# Minibinder replacements against a Microcoleus pentapeptide repeat protein

A tryptophan sits in the loops near the C-terminus of the target, a pentapeptide repeat-containing protein from Microcoleus. Around it lie valines, leucines, a phenylalanine and stretches of accessible backbone. A 93-residue minibinder faces this site with its first and third helices.

Target sequence: MRFDRHSLRQASLANADLPGADLREVNFREANLSGANLSGAALWQANLQGANLTQVNLIHSPFDGANLKNATVVGVIWVDGSIQ

Starting binder: SLSPEERRARQRREYLRVAQEAQAEMQRLLARYQEIRDTGDERAIREEEDYIRERHRAAAGRLLEAAAGNPELTARAERLIRHVGRFLDLLFN

The two are predicted to dock like this:
């Protein structure tokens, strides 16, 4: 799924199911991403300033160059329960 | 006595347990960090950031120990350690 370069400032995306999405350079400033599944999503240079990332799934999500200033980061998930 | 494949499977389960425990600790630390950041006390914020980095390094040591002798698990541990470290770098900017 491809959203690169879109503006989603202040968007309501709670519990969104976006695995593997192309979110490069997306503007999520102050967006609500609580509970979202972003596993494997590309977040390179995304703007997450002030975003709500509570309980977000970031397993395998590259985010080099992203802006996390003032993001809410309670309960972020880095590890899945499956190793094969 | 366990076969080589059974020993590797046991190691993978132990590695996952260690990784999940490290994740739970990081989640508690980031919840506390949120509370401290909300106070605006810059000295307390920096001290908590330093403590979180110390705990991240300690967790990295436990992950690598659990992966020892297993190239696949060692590579997984290194990626996870680096992934979380980069997140902390961006968060504490």
């Amino acid at each position: 799924m491809r959203f690169d370069r879109h503006s989603l400032r202040q968007a309501s995306l709670a519990n969104a199911d976006l695995p593997g999405a192309d979110l490069r350079e997306v503007n999520f400033r102050e967006a609500n991403l609580s509970g979202a599944n972003l596993s494997g999503a590309a977040l390179w240079q995304a703007n997450l300033q002030g975003a709500n990332l509570t309980q977000v799934n970031l397993i395998h999500s590259p985010f080099d160059g992203a802006n996390l200033k003032n993001a809410t980061v309670v309960g972020v998930i880095w590890v899945d329960g499956s190793i094969q | 006595s366990l076969s080589p494949e059974e020993r590797r499977a046991r190691q993978r389960r132990e590695y996952l347990r260690v990784a999940q425990e490290a994740q739970a600790e990081m989640q508690r630390l980031l919840a506390r960090y949120q509370e401290i950041r909300d106070t605006g006390d810059e000295r307390a914020i920096r001290e908590e950031e330093d403590y979180i980095r110390e705990r991240h390094r300690a967790a990295a040591g436990r992950l690598l120990e659990a992966a020892a002798g297993n190239p696949e698990l060692t590579a997984r541990a290194e990626r996870l350690i680096r992934h979380v470290g980069r997140f902390l770098d961006l968060l504490f900017n």

All structures and binding outcomes here are computed, and none rests on a measured affinity. Replacements are always in the binder. Each mutant is built from and compared with the working design, the best so far, and its replacements carry forward only where stated.

## Phe87Leu

Phe87, on helix 3, lies against target Leu58, Phe63, Leu68, Val73 and Trp78. Computed binding falls sharply with leucine. The mutant cannot be placed reliably on the target, so its contacts are unknown. Leucine is also hydrophobic, but probably lacks the reach and flat face to cover this patch.

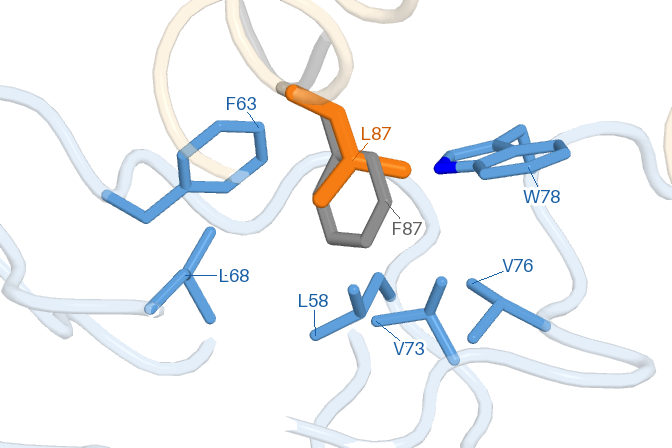
Phe87Leu, with the old side chain gray, the new one orange, and target residues including Phe63, Leu68 and Trp78 blue. Here and below, any dashes link polar atoms that lie close in one sampled model; the text follows the consensus of the predictions, so the two can differ.

## Arg12Lys

Arg12, on helix 1, rests against target Ile83. The replacement is predicted to be tolerated, with no real gain. Lysine only grazes target Ile83 and Gln84, suggesting that close packing here contributes little.

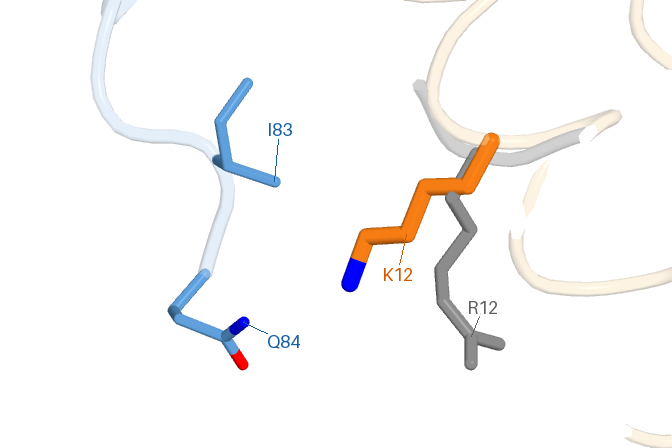
Arg12Lys beside target Ile83 and Gln84.

## Leu30Arg

Leu30, on helix 1, contacts target Val73. Arginine is predicted to destabilize the complex severely, and no trustworthy binding arrangement emerges. A likely cause is the cost of pressing a charged group against a nonpolar surface.

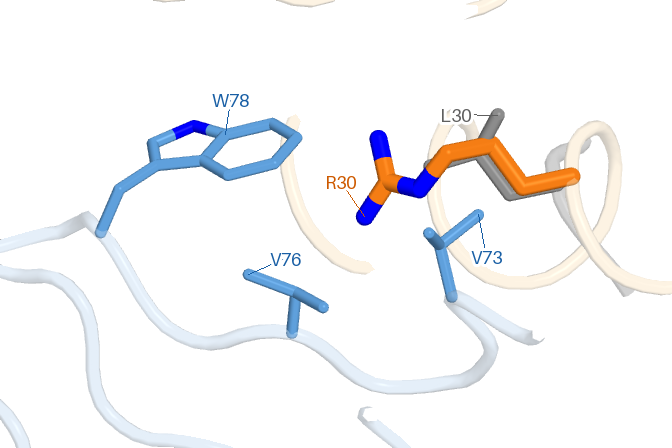
Leu30Arg near target Val73, Val76 and Trp78.

## Gln20Arg/Gln27Glu

On helix 1, Gln20 brushes target Val79, Asp80 and Gly81, while Gln27 lies on target Gly75 and hydrogen-bonds to the backbone of Gly75 and Val76. The mutant is far inferior by the score. Arg20 skims target Gly81, and Glu27 stays on Gly75 without the hydrogen bonds. Glutamate cannot donate to a backbone carbonyl as glutamine can, which may explain the loss, though Arg20 could contribute.

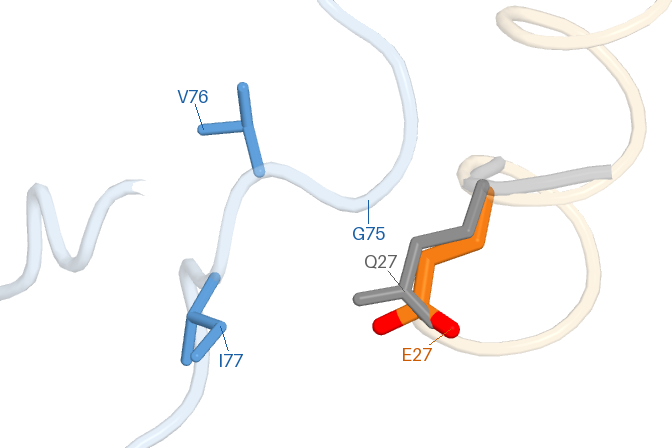
Gln27Glu with target Gly75, Val76 and Ile77.

## Phe87Leu/Leu90His

Phe87 covers the target's hydrophobic patch, and Leu90, one turn along, shares target Phe63 and Leu68 with it. Replacing both is predicted to be highly damaging. No dependable model of the complex results. Phe87Leu does as much alone, so the effect of histidine cannot be read.

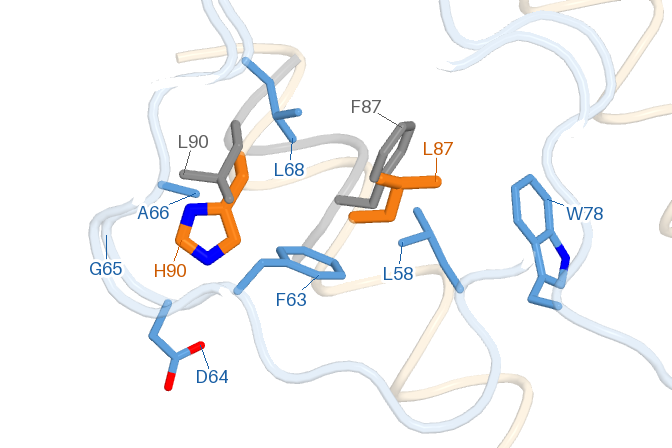
Phe87Leu/Leu90His near target Leu58, Phe63, Leu68 and Trp78.

## Arg76Lys

Arg76, on helix 3, hydrogen-bonds to the backbone of Gln84, the target's last residue. Computed binding is essentially unchanged. Lysine makes no lasting contact with the target, so that bond appears dispensable.

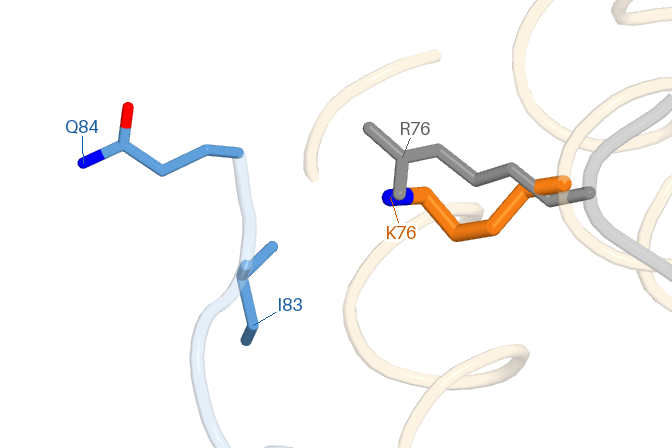
Arg76Lys beside target Ile83 and Gln84.

## Glu72Ser/Arg76Phe

Glu72, on helix 3, has no consistent target partner, and Arg76 bonds to the backbone of target Gln84. By the score, the mutant is level with the working design. Ser72 stays clear of the target, Phe76 settles against target Ile83 and Gln84, and binder Ala31 loses target Val74. The new packing may simply offset what is lost.

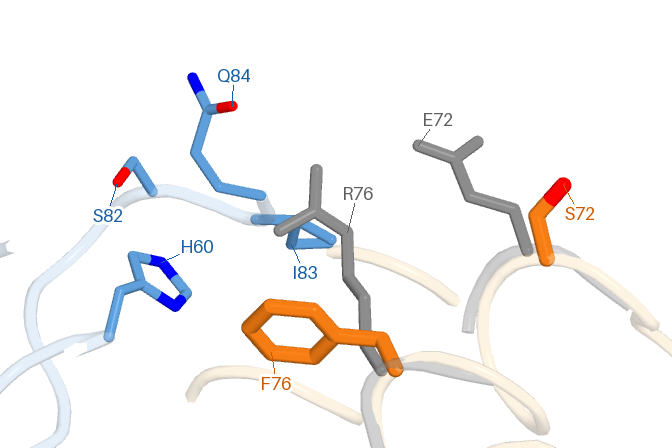
Glu72Ser/Arg76Phe near target His60, Ser82, Ile83 and Gln84.

## Glu72Asp

This replacement shortens Glu72, which has no regular target contact, and keeps its charge. The predicted effect is neutral. Aspartate also stays off the target, as might be expected of a position outside the interface.

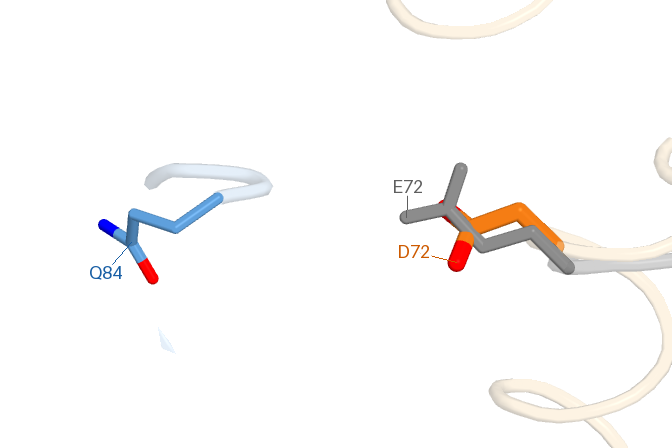
Glu72Asp with target Gln84.

## Gln20Leu/Arg86Ser

Gln20 lightly touches target Val79, Asp80 and Gly81, and Arg86, on helix 3, forms a salt bridge with target Asp64. The pair is predicted to be advantageous, and this mutant becomes the working design. Leu20 packs against target Val79, while Ser86 gives up the salt bridge and just reaches target Phe63. Hydrophobic contact with valine is a plausible gain, but neither replacement is tested alone.

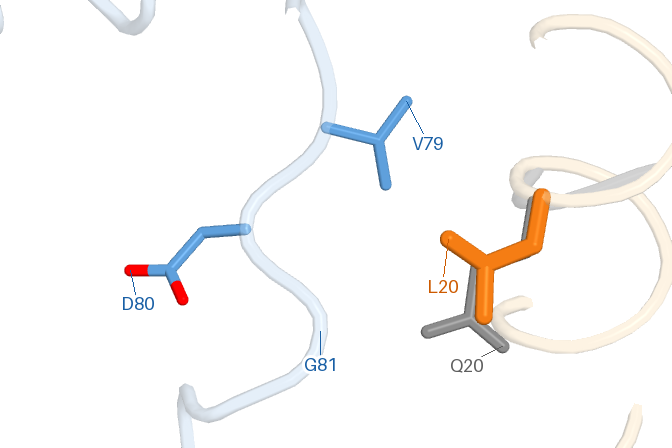
Gln20Leu beside target Val79, Asp80 and Gly81.

## Arg37Leu/Phe87Leu

Arg37, on helix 1, leans on target Asn70 and hydrogen-bonds to the backbone of target Ala71. Phe87 spans the patch from target Leu58 to Trp78. Computed binding goes down steeply. Leu37 loses the target, and Leu87 keeps target Phe63, Leu68 and Trp78 but misses Leu58 and Val73. Binder Gln34 also loses its hydrogen bond. The smaller side chain at 87 may be explanation enough, leaving the role of Arg37 unresolved.

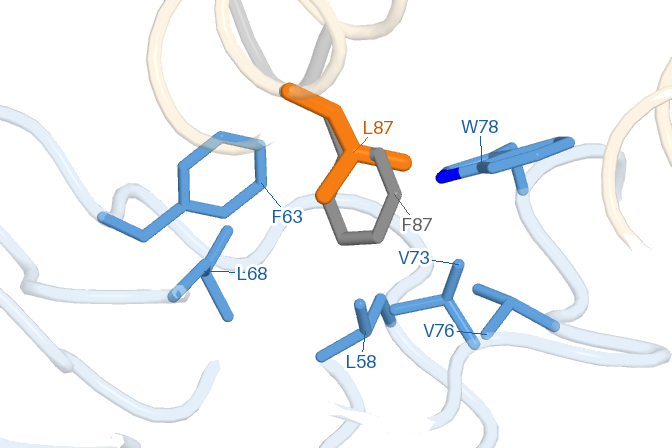
Phe87Leu among target Leu58, Phe63, Leu68, Val73, Val76 and Trp78.

## Leu20Ala/Gln27Lys

Leu20 sits on target Val79, and Gln27 bonds to the backbone of target Gly75 and Val76. These replacements are predicted to destabilize the complex greatly. Ala20 falls short of the target, and Lys27 touches target Gly75 without either hydrogen bond. Binder Ala19 also loses target Val79. Either charge at 27 now coincides with lost backbone bonds, suggesting that the neutral amide matters, although position 20 changes in both cases.

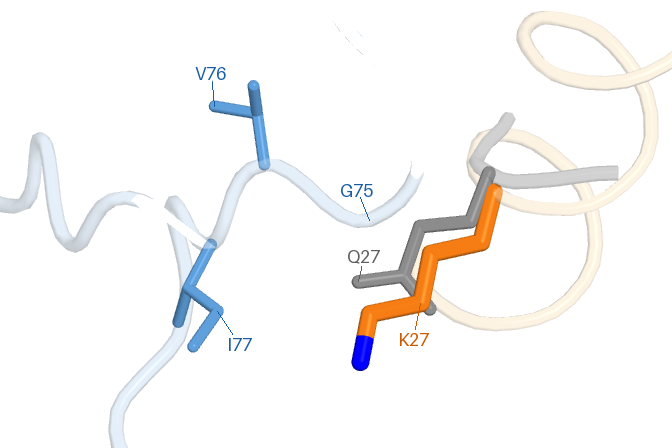
Gln27Lys with target Gly75, Val76 and Ile77.

## Leu20Glu/Leu90Asn

Both leucines meet nonpolar target side chains: Val79 for Leu20, and Phe63 and Leu68 for Leu90. The mutant is inferior by the score. Glu20 only skims target Val79 and Gly81. Asn90 keeps target Leu68 and gains a backbone-to-backbone hydrogen bond with it, but leaves Phe63. That bond apparently does not repay the reduced hydrophobic contact across the two positions.

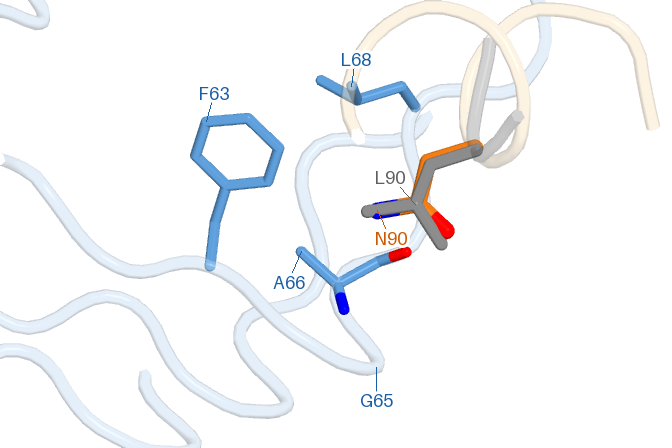
Leu90Asn near target Phe63, Gly65, Ala66 and Leu68.

## Gln34Thr

Gln34, on helix 1, contacts target Thr72 and hydrogen-bonds to the backbone of target Val73. Computed binding goes up, and Thr34 joins the working design. Threonine loses the bond and only brushes target Val73 and Val74. Binder Met26 and Leu30 now reach target Trp78, while Gln23 stops packing on it. The same Met26 and Leu30 contacts appear in inferior mutants, so the contacts do not explain the gain.

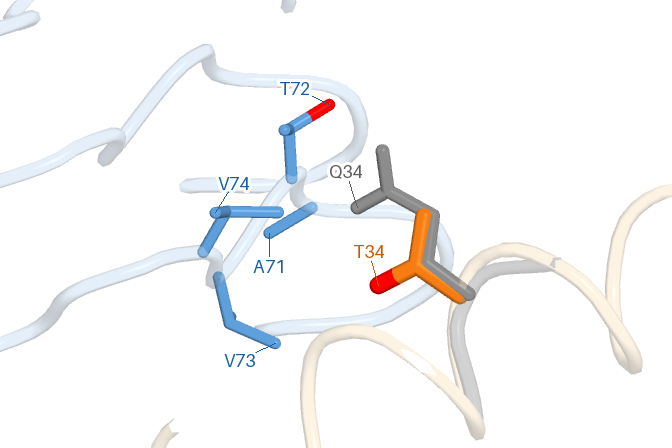
Gln34Thr beside target Ala71, Thr72, Val73 and Val74.

## Leu30Met/Arg76His

In the working design, Leu30 touches target Val73 and Trp78, while Arg76 lies on target Ile83 and bonds to the Gln84 backbone. The mutant is superior by the score, and both replacements are kept. Met30 retains only target Val73, and His76 only Ile83. Binder Leu73 gains target Ile83 and binder Arg79 takes over the bond to Gln84, while binder Met26 and Leu80 lose target Trp78 and Val79, respectively. Methionine preserves the nonpolar character that arginine disrupts at 30, and the target's tail may fit better, but the credit cannot be divided.

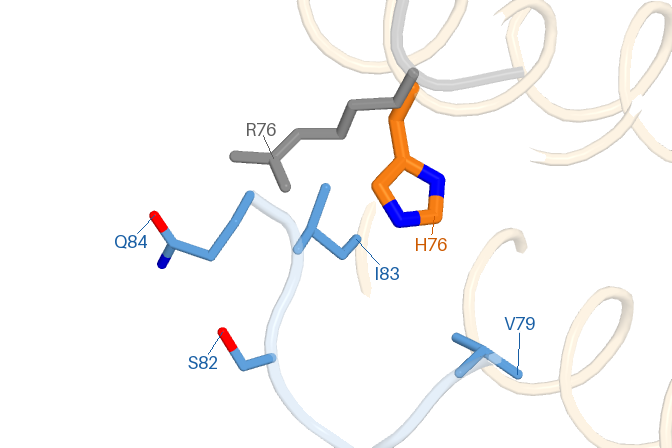
Arg76His near target Val79, Ser82, Ile83 and Gln84.

## Arg37Met/Phe87Met

Arg37 engages target Asn70 and the Ala71 backbone, and Phe87 fills the hydrophobic patch. The two methionines are predicted to be very damaging. Met37 has no stable target contact. Met87 reaches target Phe63, Leu68, Val73 and Trp78, but not Leu58. A flexible chain may substitute poorly for a rigid ring, though losing the Arg37 hydrogen bond could matter too.

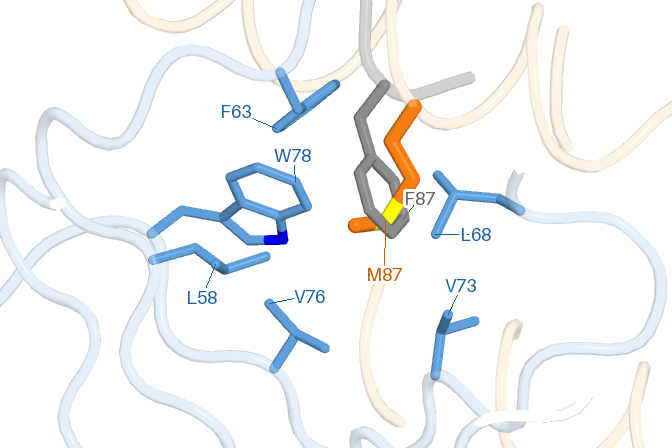
Phe87Met among target Leu58, Phe63, Leu68, Val73, Val76 and Trp78.

## Ala19Asp/Phe87Leu

Ala19, on helix 1, makes glancing contact with target Val79, and Phe87 still occupies its patch. Computed binding drops far below that of the working design. The modelled placement is too uncertain to assign contacts. Charge beside a valine may be unfavorable, but Phe87Leu could account for the result by itself.

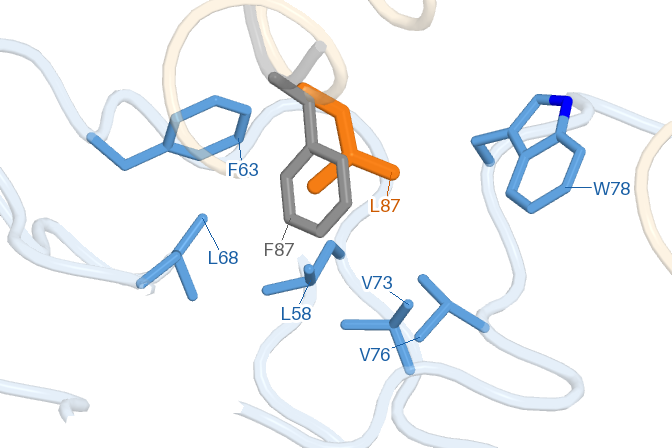
Phe87Leu with target residues including Leu58, Phe63, Val73 and Trp78.

## Glu72Ala/His76Asp

Glu72 now grazes target Ile83, and His76 packs against it. The pair is predicted to destabilize the complex. Neither new residue holds a target contact, and binder Arg79 trades its bond to target Gln84 for packing on target His60. Since position 72 accepts serine and aspartate earlier, Asp76 is the likelier cause. Lysine also loses contact at 76 without penalty, so the trouble may be negative charge near the target's terminal carboxylate.

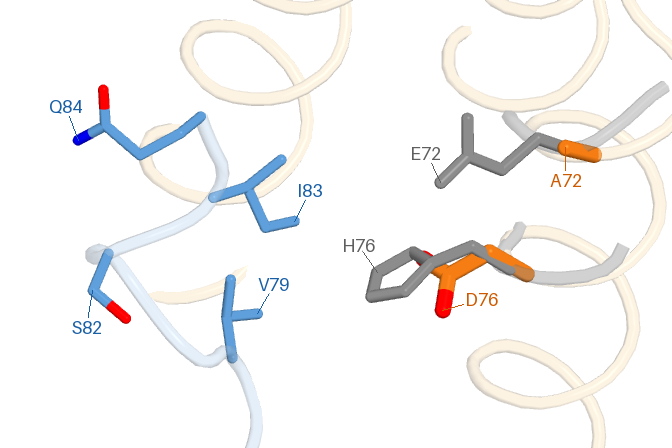
Glu72Ala/His76Asp near target Val79, Ser82, Ile83 and Gln84.

## The resulting design

The best design overall carries Gln20Leu/Leu30Met/Gln34Thr/Arg76His/Arg86Ser. It is far superior to the starting binder by the score, and its interface is predicted with confidence.

Final binder: SLSPEERRARQRREYLRVALEAQAEMQRLMARYTEIRDTGDERAIREEEDYIRERHRAAAGRLLEAAAGNPELTAHAERLIRHVGSFLDLLFN

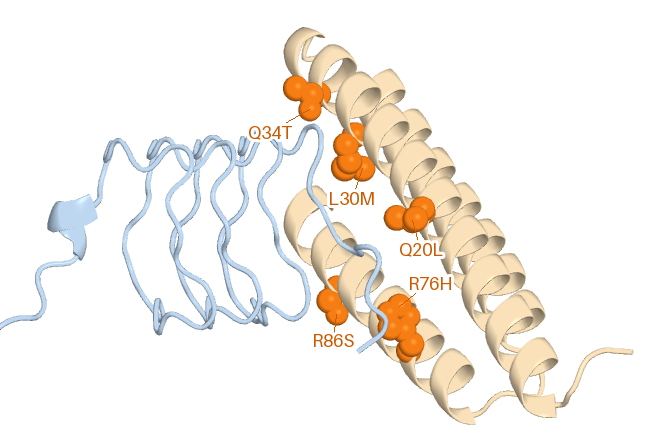
The whole final complex, with the target pale blue, the binder pale orange and side chains that differ from the start as orange spheres.

## What this target wants from a binder

The predictions favor a hydrophobic center built around binder Phe87, whose ring covers target Leu58, Phe63, Leu68, Val73 and Trp78. Binder Leu80, His83 and Val84 also meet target Trp78, Leu90 meets Phe63 and Leu68, and Met30 and Leu91 meet Val73. Of these, only positions 30, 87 and 90 are varied.

Along helix 1, the predictions favor side chains that hydrogen-bond to the target backbone: Gln27 to Gly75 and Val76, and Arg37 to Ala71, though neither is replaced alone. Binder Gln23 makes similar bonds to target Trp78 and Val79 but is untested. At 34, threonine is preferred to glutamine despite a lost hydrogen bond. Leucine at 20 is favored together with serine at 86, although its packing on target Val79 does not persist in the final model, and the salt bridge to target Asp64 appears expendable.

The edge near target Ile83 and Gln84 is more permissive, accepting lysine at binder position 12, serine or aspartate at 72, and lysine, phenylalanine or histidine at 76. The predictions argue most clearly against leucine at 87 and arginine at 30. On the evidence of paired replacements, they also disfavor methionine at 87, charge at 27, polar residues at 90 and aspartate at 76.